Designing a minibinder against a Norzivirales coat protein

The target is the coat protein from Norzivirales.

Target sequence: MTWSLTTPITGGAQTGFTSPTYTIVADVAPDVNGKQSAVSALGGTQAGVTAHTVSSPFTITFIRPRNLKVVGKTNPVTGLLPNVAKNTWKLIVRKGVLPLVGQPASIMSINMTVEVPAGADSADPANVRAAFSAAIGALNQQSAGIGDSAVSGIF

Starting minibinder: SEELREWIRKIRAHVRRYVREAEEEGSPNAVVFARDLKERLEESLEDLREEYEDDEDWDEVAIQLSDAIKLLEEYIERQ

The two are predicted to dock like this:
């Protein structure tokens, strides 16, 4: 596993935040295939945000592919693969948020699910890499905008 | 496997600490997130069985994971 976050994490731009950073500590993932960090401290200006506690979770979890699948056999008549298995991994951010002041918190989650066709890592690494590059670039470009949409309800 | 043994040791310690801290805090939100953690561990128990049922340590890990889930359940019931 090559997932190794450094602390603090520099946050993307958000409306009302100034230079947000997130100090993390090692935490325990509820899956042996997971690596979890808890946000223990907040940097920059981000009024009203809470760090991780048992009553206000703020975690970042990476879940590696379970048993790595390999490309299967082609059909000897058609020359085609009958099905293509996928290797799945995930990045999950979980944050406790209030649905209404005075109510119990709820868990907001941001999930990035990656499904890589078995064999594509060897056969087509450039296109696999380009997908990650584009996804991260789009989120970076629209960091404040996606936060604005989430809090306004206007997409 | 050594990976499973290390993980279950950490999970058991984590759940015990979680419940201790939640009881000390006494917040209704801690109950909500204890339910969430319990659900995540229940999902892991099912998913990991499929992956690790042939692992020599699996029977013991499954017992210890079930015990951790029960510890959360007992905390939730006390609330």
């Amino acid at each position: 596993m090559t997932w190794s976050l450094t602390t603090p994490i520099t946050g993307g731009a958000q409306t009302g935040f100034t230079s947000p950073t997130y100090t993390i500590v090692a935490d325990v993932a509820p899956d042996v295939n997971g690596k979890q960090s808890a946000v223990s401290a907040l940097g920059g200006t981000q009024a009203g945000v809470t760090a991780h506690t048992v009553s206000s979770p703020f975690t970042i979890t990476f879940i590696r592919p379970r048993n790595l699948k390999v490309v299967g056999k082609t059909n000897p008549v058609t020359g085609l693969l009958p099905n293509v298995a996928k290797n799945t991994w995930k990045l999950i951010v979980r944050k406790g948020v209030l649905p209404l002041v005075g109510q119990p918190a709820s868990i907001m989650s941001i999930n990035m699910t990656v499904e890589v066709p078995a064999g594509a890592d060897s056969a087509d690494p450039a296109n696999v890499r380009a997908a990650f590059s584009a996804a991260i670039g789009a989120l970076n470009q629209q960091s404040a905008g996606i936060g604005d949409s989430a809090v306004s309800g206007i997409f | 496997s050594e990976e499973l043994r290390e993980w279950i040791r950490k999970i058991r310690a984590h759940v015990r600490r979680y419940v201790r801290e939640a009881e000390e805090e006494g917040s209704p939100n801690a109950v909500v997130f204890a339910r969430d953690l319990k659900e995540r561990l229940e999902e892991s128990l099912e998913d990991l069985r499929e992956e690790y049922e042939d692992d020599e340590d699996w029977d013991e890990v499954a017992i210890q994971l079930s015990d951790a889930i029960k510890l959360l359940e007992e905390y939730i019931e006390r609330q």

All structures and binding effects described here are inferred by computation, not observed in experiments.

1. F33A and E51Q, both in the binder's second helix, leave predicted binding about level with the template, meaning the best design so far, here the starting one. Phe33 rests on target Pro57, whereas the smaller Ala33 touches target Ser55. Gln51 gives up the glutamate's salt bridge to target Arg66 but hydrogen-bonds to that residue's backbone and to target Asn33. Gains and losses may cancel, and neither change is kept.

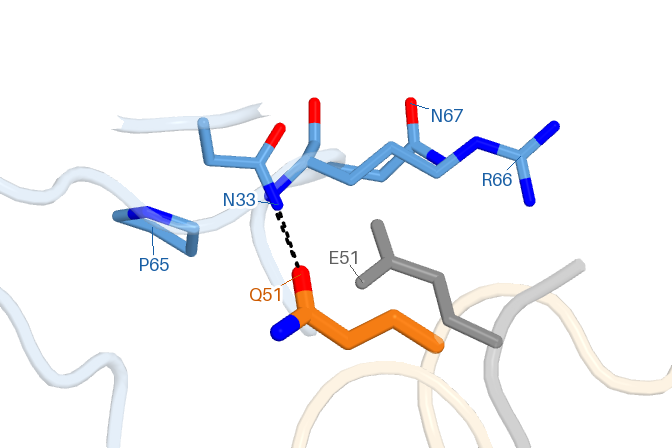
E51Q near target Asn33, Arg66 and Asn67, with the old side chain gray, the new one orange and target residues blue. In every panel, a dashed line is a polar contact in that particular model; the description keeps to bonds found in a majority of the models.

2. The variant with L41Y and S44H, also in helix 2, underperforms in silico. Tyr41 lies against target Pro30, as leucine does. His44 keeps the serine's hydrogen bond to the Pro30 backbone, adds one to the backbone of target Val32 and packs against this loop. The added contacts do not explain the setback, though two larger side chains may be awkward to fit here.

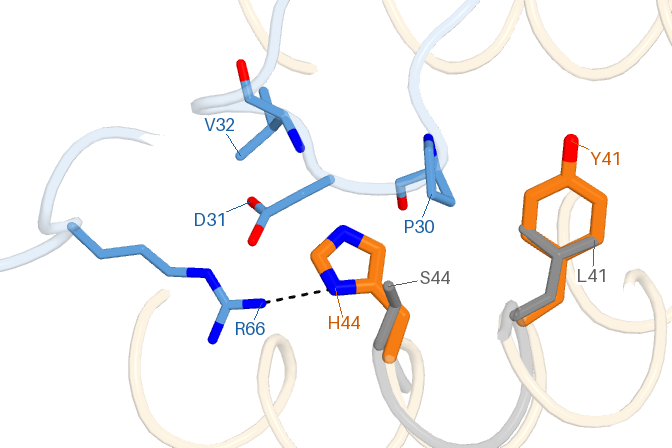
S44H and L41Y beside target Pro30, Asp31 and Val32.

3. L48F with E51S is predicted to be tolerated, with no gain to justify keeping it. Phe48 extends the leucine's contact with target Val32 to neighboring Asp31. Ser51 is too short to do more than graze target Arg66 and Asn67, so the glutamate's salt bridge appears dispensable, at least alongside the larger residue 48.

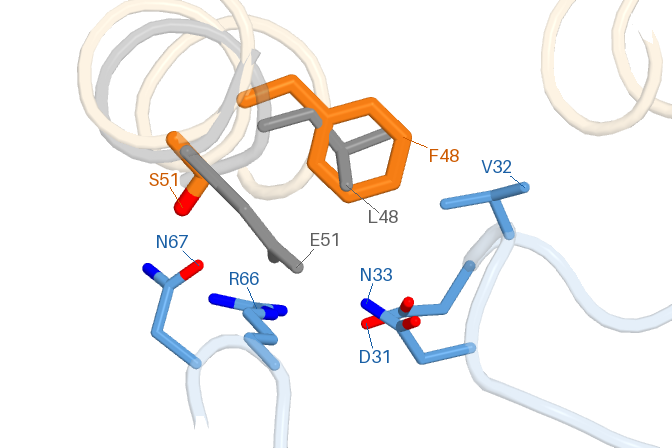
L48F and E51S near target Asp31, Val32, Arg66 and Asn67.

4. E21Y and E25F, in helix 1, come out far behind in the prediction. In the template, Glu21 only brushes target Val54, while Glu25 hydrogen-bonds to target Ser55. The variant has no reliable modelled placement, so its contacts cannot be read. Phenylalanine's side chain cannot supply that hydrogen bond, which is one possible cause, and the bulk of two rings is another.

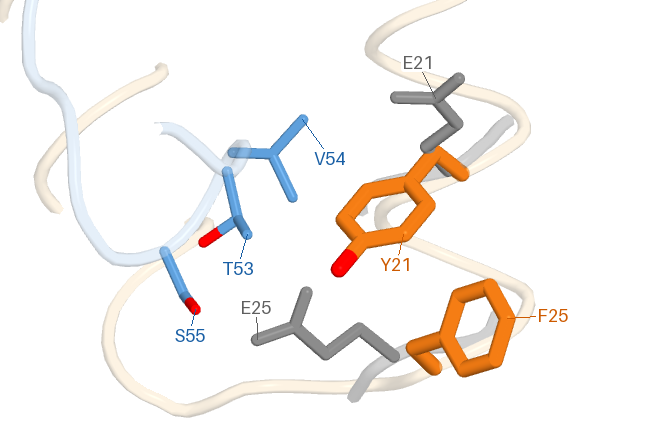
E25F and E21Y, laid onto the template's pose, near target Val54 and Ser55.

5. With W7D and H14Y in helix 1, the binder is much less likely to bind, by the model, and its position becomes uncertain. The template's Trp7 covers target Pro30, Asp31 and Val32 and hydrogen-bonds to the backbone of that loop, while His14 leans on target Val28. Aspartate removes a broad ring and brings negative charge toward target Asp31. That is plausibly costly, although Tyr14 may share the blame.

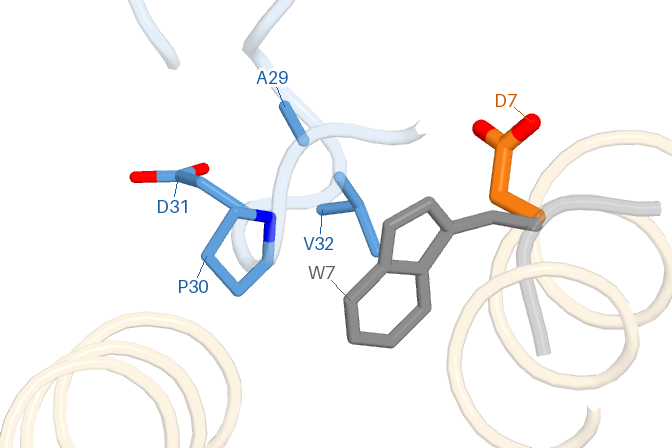
W7D at the target loop from Ala29 to Val32.

6. A30E and L37I, in helix 2, are strongly disfavored by the calculation. The binder's Ala30 sits against target Val54 and Ser55, and Leu37 scarcely reaches target Pro30. No dependable arrangement emerges for the variant. A long, charged glutamate may not fit where a methyl group does, and isoleucine suits a helix less well than leucine, but the two effects cannot be separated.

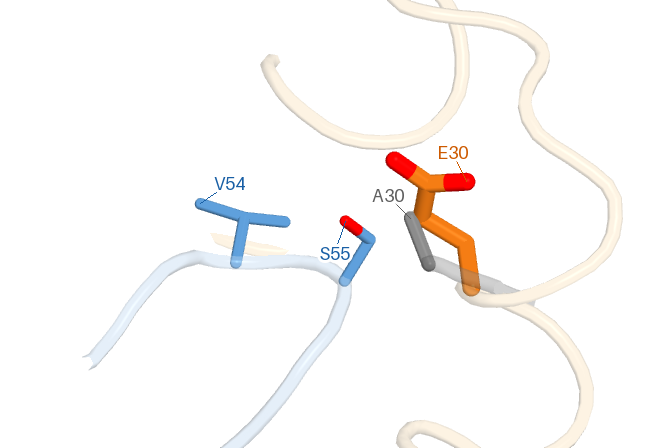
A30E next to target Val54 and Ser55.

7. Combining S27Y, in the loop between the helices, with E51D gives a variant that comes out behind in the prediction. Residue 27 hardly meets target Ser55 in either form. The shorter Asp51 preserves the salt bridge to target Arg66 but no longer packs against target Asn67. Elsewhere, binder Trp7 loses its hydrogen bond to the target Asp31 backbone and binder Ala30 its contact with target Val54, suggesting a small shift in seating.

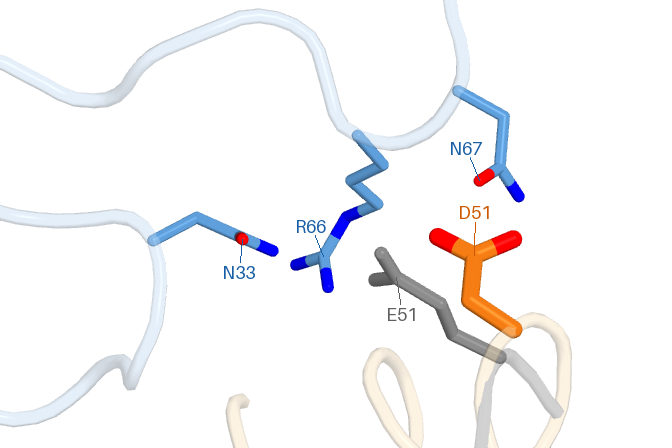
E51D near target Asn33, Arg66 and Asn67.

8. I11Y and H14R, in helix 1, make little difference in silico, so the starting design remains the template. Both original residues pack on target Val28. Tyr11 spreads further, over target Ala29 and Pro30, and Arg14 adds a salt bridge to target Asp27. Binder Tyr18, however, loses its hydrogen bond to the target Val54 backbone, which may offset these additions.

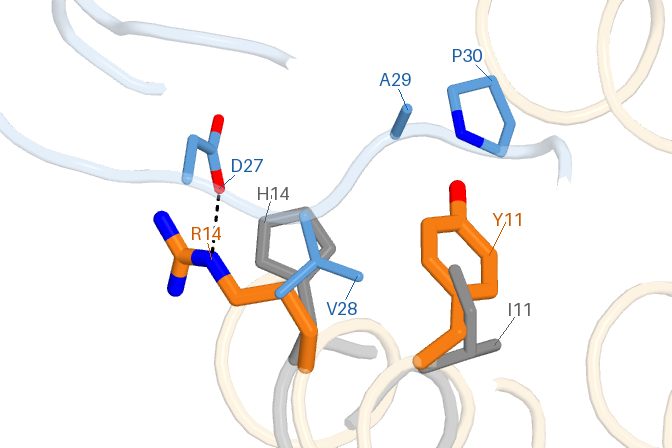
I11Y and H14R along target residues Asp27 to Pro30.

9. H14K alone outperforms the template in silico by a wide margin and is carried forward. Where histidine simply rests on target Val28, lysine forms a salt bridge with target Asp27 and a hydrogen bond to the Val28 backbone. Its flexible chain and positive tip appear well suited to an acid with a backbone carbonyl nearby. Arg14 also reaches Asp27 in variant 8, so either the backbone bond matters or the accompanying Tyr11 masks a benefit there.

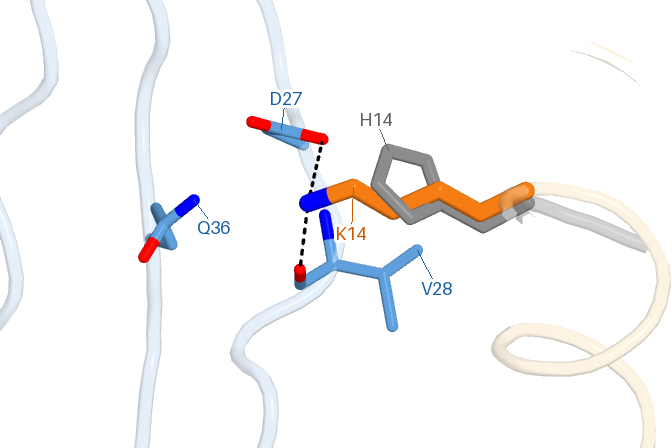
H14K with target Asp27, Val28 and Gln36.

10. I11L, made on the new Lys14 template, is essentially neutral in the prediction and is not adopted. Leucine packs against target Val28 just as isoleucine does. This hydrophobic contact seems indifferent to where the side chain branches.

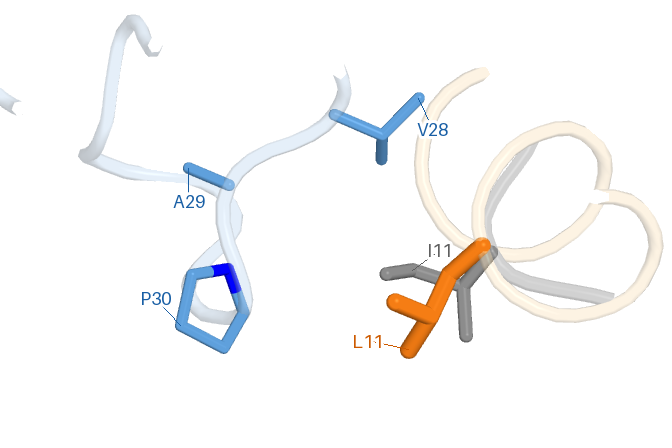
I11L beside target Val28, Ala29 and Pro30.

11. K14E is predicted to be severely damaging. The lysine's salt bridge and backbone hydrogen bond both disappear, and Glu14 places a negative charge close to target Asp27. Taken with variant 9, this reversal supports the inference that charge complementarity matters at position 14.

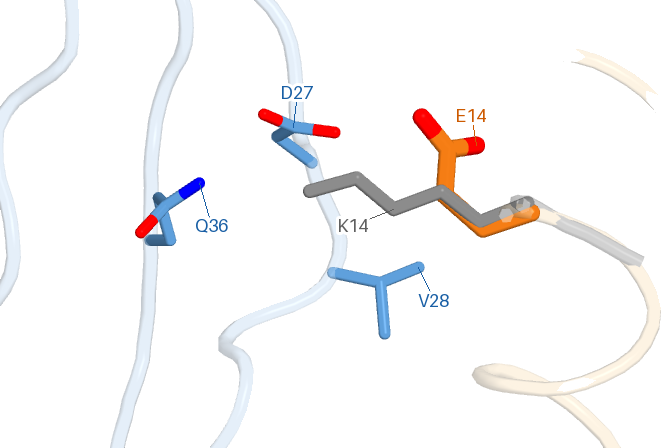
K14E with target Asp27, Val28 and Gln36.

12. The calculation disfavors A30K. In the current template, binder Ala30 makes only glancing contact with target Val54 and Ser55. Lys30 does pack on Val54, but binder Tyr18 and Glu25 lose their hydrogen bonds to that stretch of the target, and binder Glu21 loses its packing there. The long side chain probably displaces its neighbors. With variant 6, this suggests that position 30 needs a small residue more than a charge of either sign.

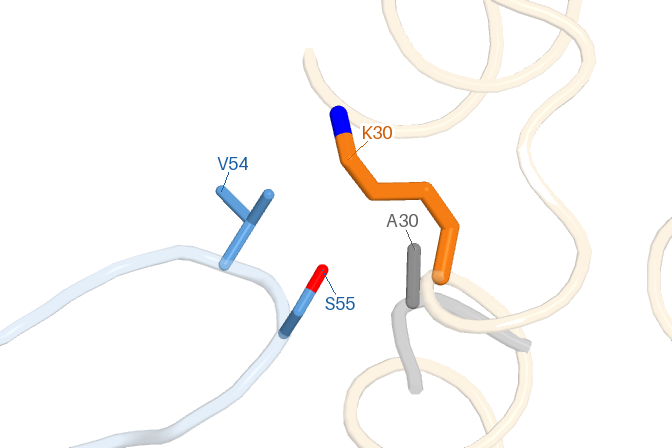
A30K next to target Val54 and Ser55.

13. I11L together with E51Q comes out ahead in the prediction, and this variant becomes the template. Leu11 maintains the contact with target Val28. In the preceding template, Glu51 packs on target Arg66 without a salt bridge. Gln51 keeps that packing and adds hydrogen bonds to target Asn33 and the Arg66 backbone, helped by an amide that can both donate and accept. Since I11L alone is neutral, glutamine is the likelier source of the gain. It brings no net gain alongside F33A in variant 1, so its value may depend on the surrounding sequence.

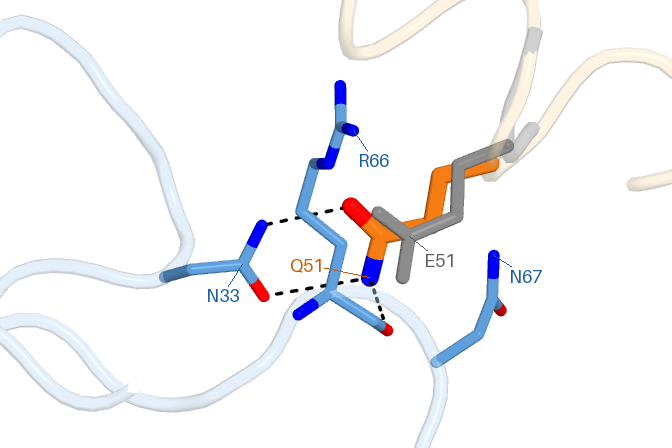
E51Q with target Asn33, Arg66 and Asn67.

14. The helix 1 pair E3Q and L11F underperforms badly in silico. Gln3 stays on target Val32, but the glutamate's salt bridge to target Arg64 becomes a hydrogen bond. Phe11 reaches beyond target Val28 to Ala29 and Pro30, while binder Leu48 loses touch with Val32. The missing charge or a shift caused by the ring could be responsible, although variant 8 accommodates a ring at position 11 in a different setting.

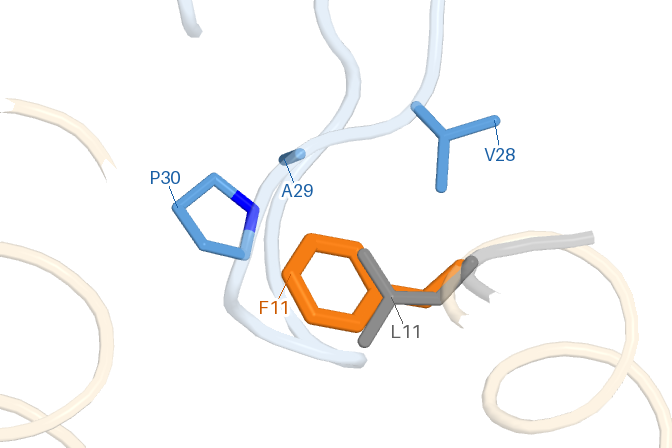
L11F against target Val28, Ala29 and Pro30.

15. E24A, late in helix 1, is tolerated by the model, and the template stays as it is. Neither glutamate nor alanine makes a lasting contact with the target here, which fits the lack of effect.

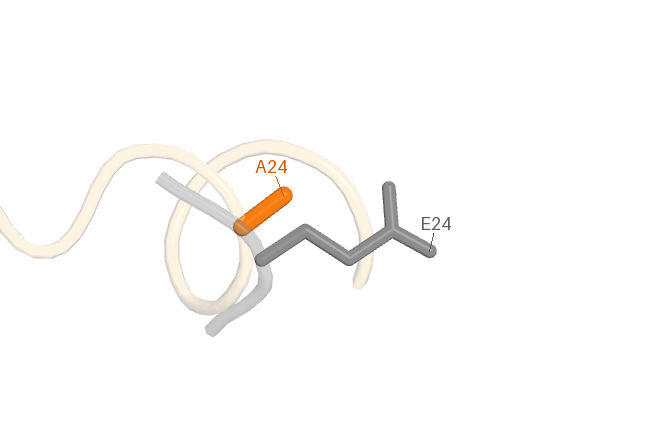
E24A, with no target residue near enough to be drawn.

16. W7A makes the design far less likely to bind, by the model. Alanine can replace neither the tryptophan's packing across target Pro30, Asp31 and Val32 nor its hydrogen bond to the target Ala29 backbone, and the binder can no longer be placed with confidence. As a single change, this isolates Trp7 as an anchor of the predicted interface.

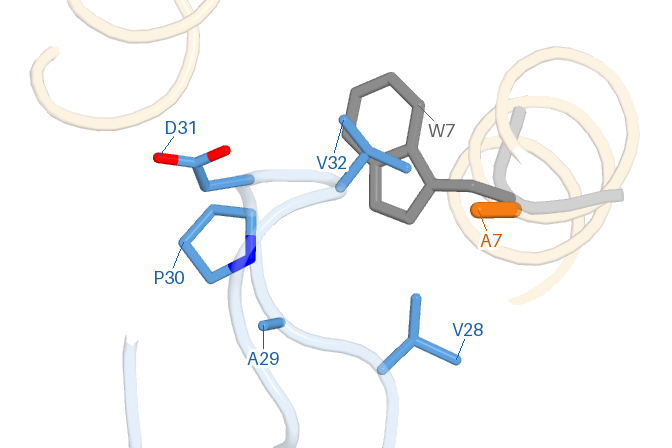
W7A, laid onto the template's pose, beside target residues Val28 to Val32.

17. W7L with L11I falls far behind in the prediction, again without a trustworthy placement. Isoleucine at position 11 contacts target Val28 in earlier templates much as leucine does, so suspicion falls on Leu7. Hydrophobicity alone seems insufficient here, since leucine lacks both the flat surface and the hydrogen-bond donor of the indole ring.

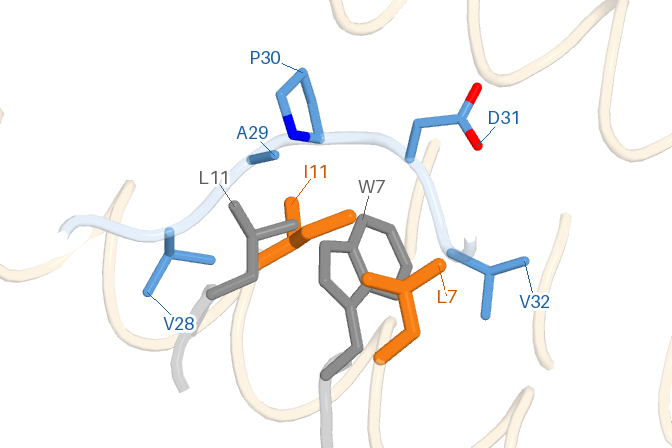
W7L and L11I near target residues Val28 to Val32.

18. E3Y and R40A, one in each helix, are disfavored by the calculation. Tyr3 packs on target Val32 and Arg64 and hydrogen-bonds to the Val32 backbone, but forfeits the salt bridge to Arg64. Ala40 still touches target Pro30 and removes the arginine's like-charge approach to target Arg94, along with its packing there. Any relief of repulsion is apparently outweighed by what the pair gives up.

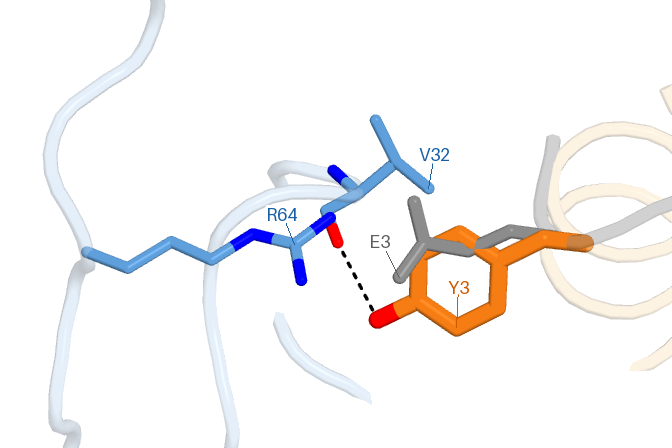
E3Y with target Val32 and Arg64.

19. The variant carrying E3A and E21Y underperforms in silico. Ala3 loses the salt bridge to target Arg64 and only skims target Val32. Tyr21 packs on target Val54, which the glutamate hardly reaches, but binder Tyr18 and Glu25 lose their hydrogen bonds to target Val54 and Ser55, as in variant 12. Every replacement of Glu3 fares worse, which hints that its charge matters, though each comes with a second change.

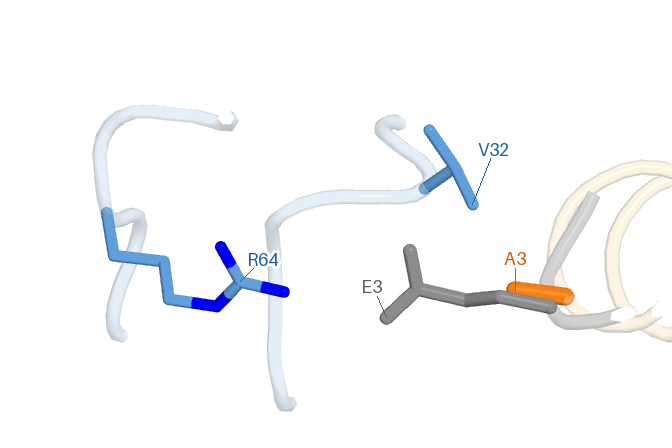
E3A with target Val32 and Arg64.

The best design overall is variant 13, which carries I11L, H14K and E51Q and is predicted to bind far better than the starting minibinder.

Final sequence: SEELREWIRKLRAKVRRYVREAEEEGSPNAVVFARDLKERLEESLEDLREQYEDDEDWDEVAIQLSDAIKLLEEYIERQ

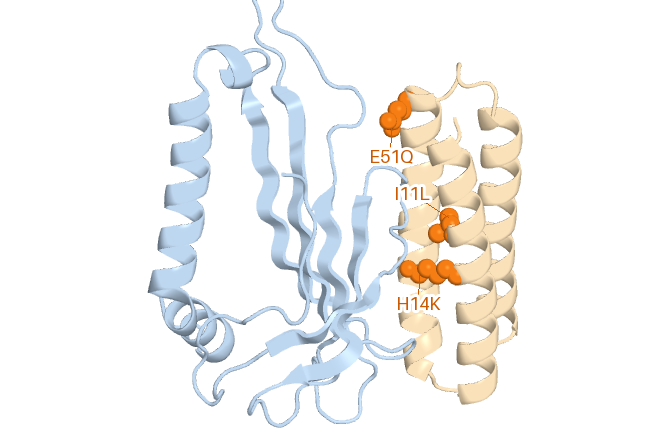
The final complex, with the target pale blue, the binder pale orange and side chains that differ from the start as orange spheres.

The predictions favor a binder that grips the target loop from Asp27 to Val32. The clearest needs are tryptophan at binder position 7, covering target Pro30 to Val32, and lysine at 14, pairing with target Asp27. Leucine or isoleucine at 11 suits target Val28. Glutamine at 51 is favored for hydrogen bonding to target Asn33 and the Arg66 backbone, and glutamate at 3, opposite target Arg64, appears worth keeping.

The modelled interface also includes binder Tyr18 and Glu25 at target Val54 and Ser55, binder Leu41 and Ser44 at target Pro30, and an untested salt bridge from binder Asp36 to target Arg94. The predictions argue against shrinking Trp7, placing an acid at 14 or enlarging Ala30. Less certainly, they discourage added bulk at 21 and 25 or at 41 and 44, where the changes come only in pairs.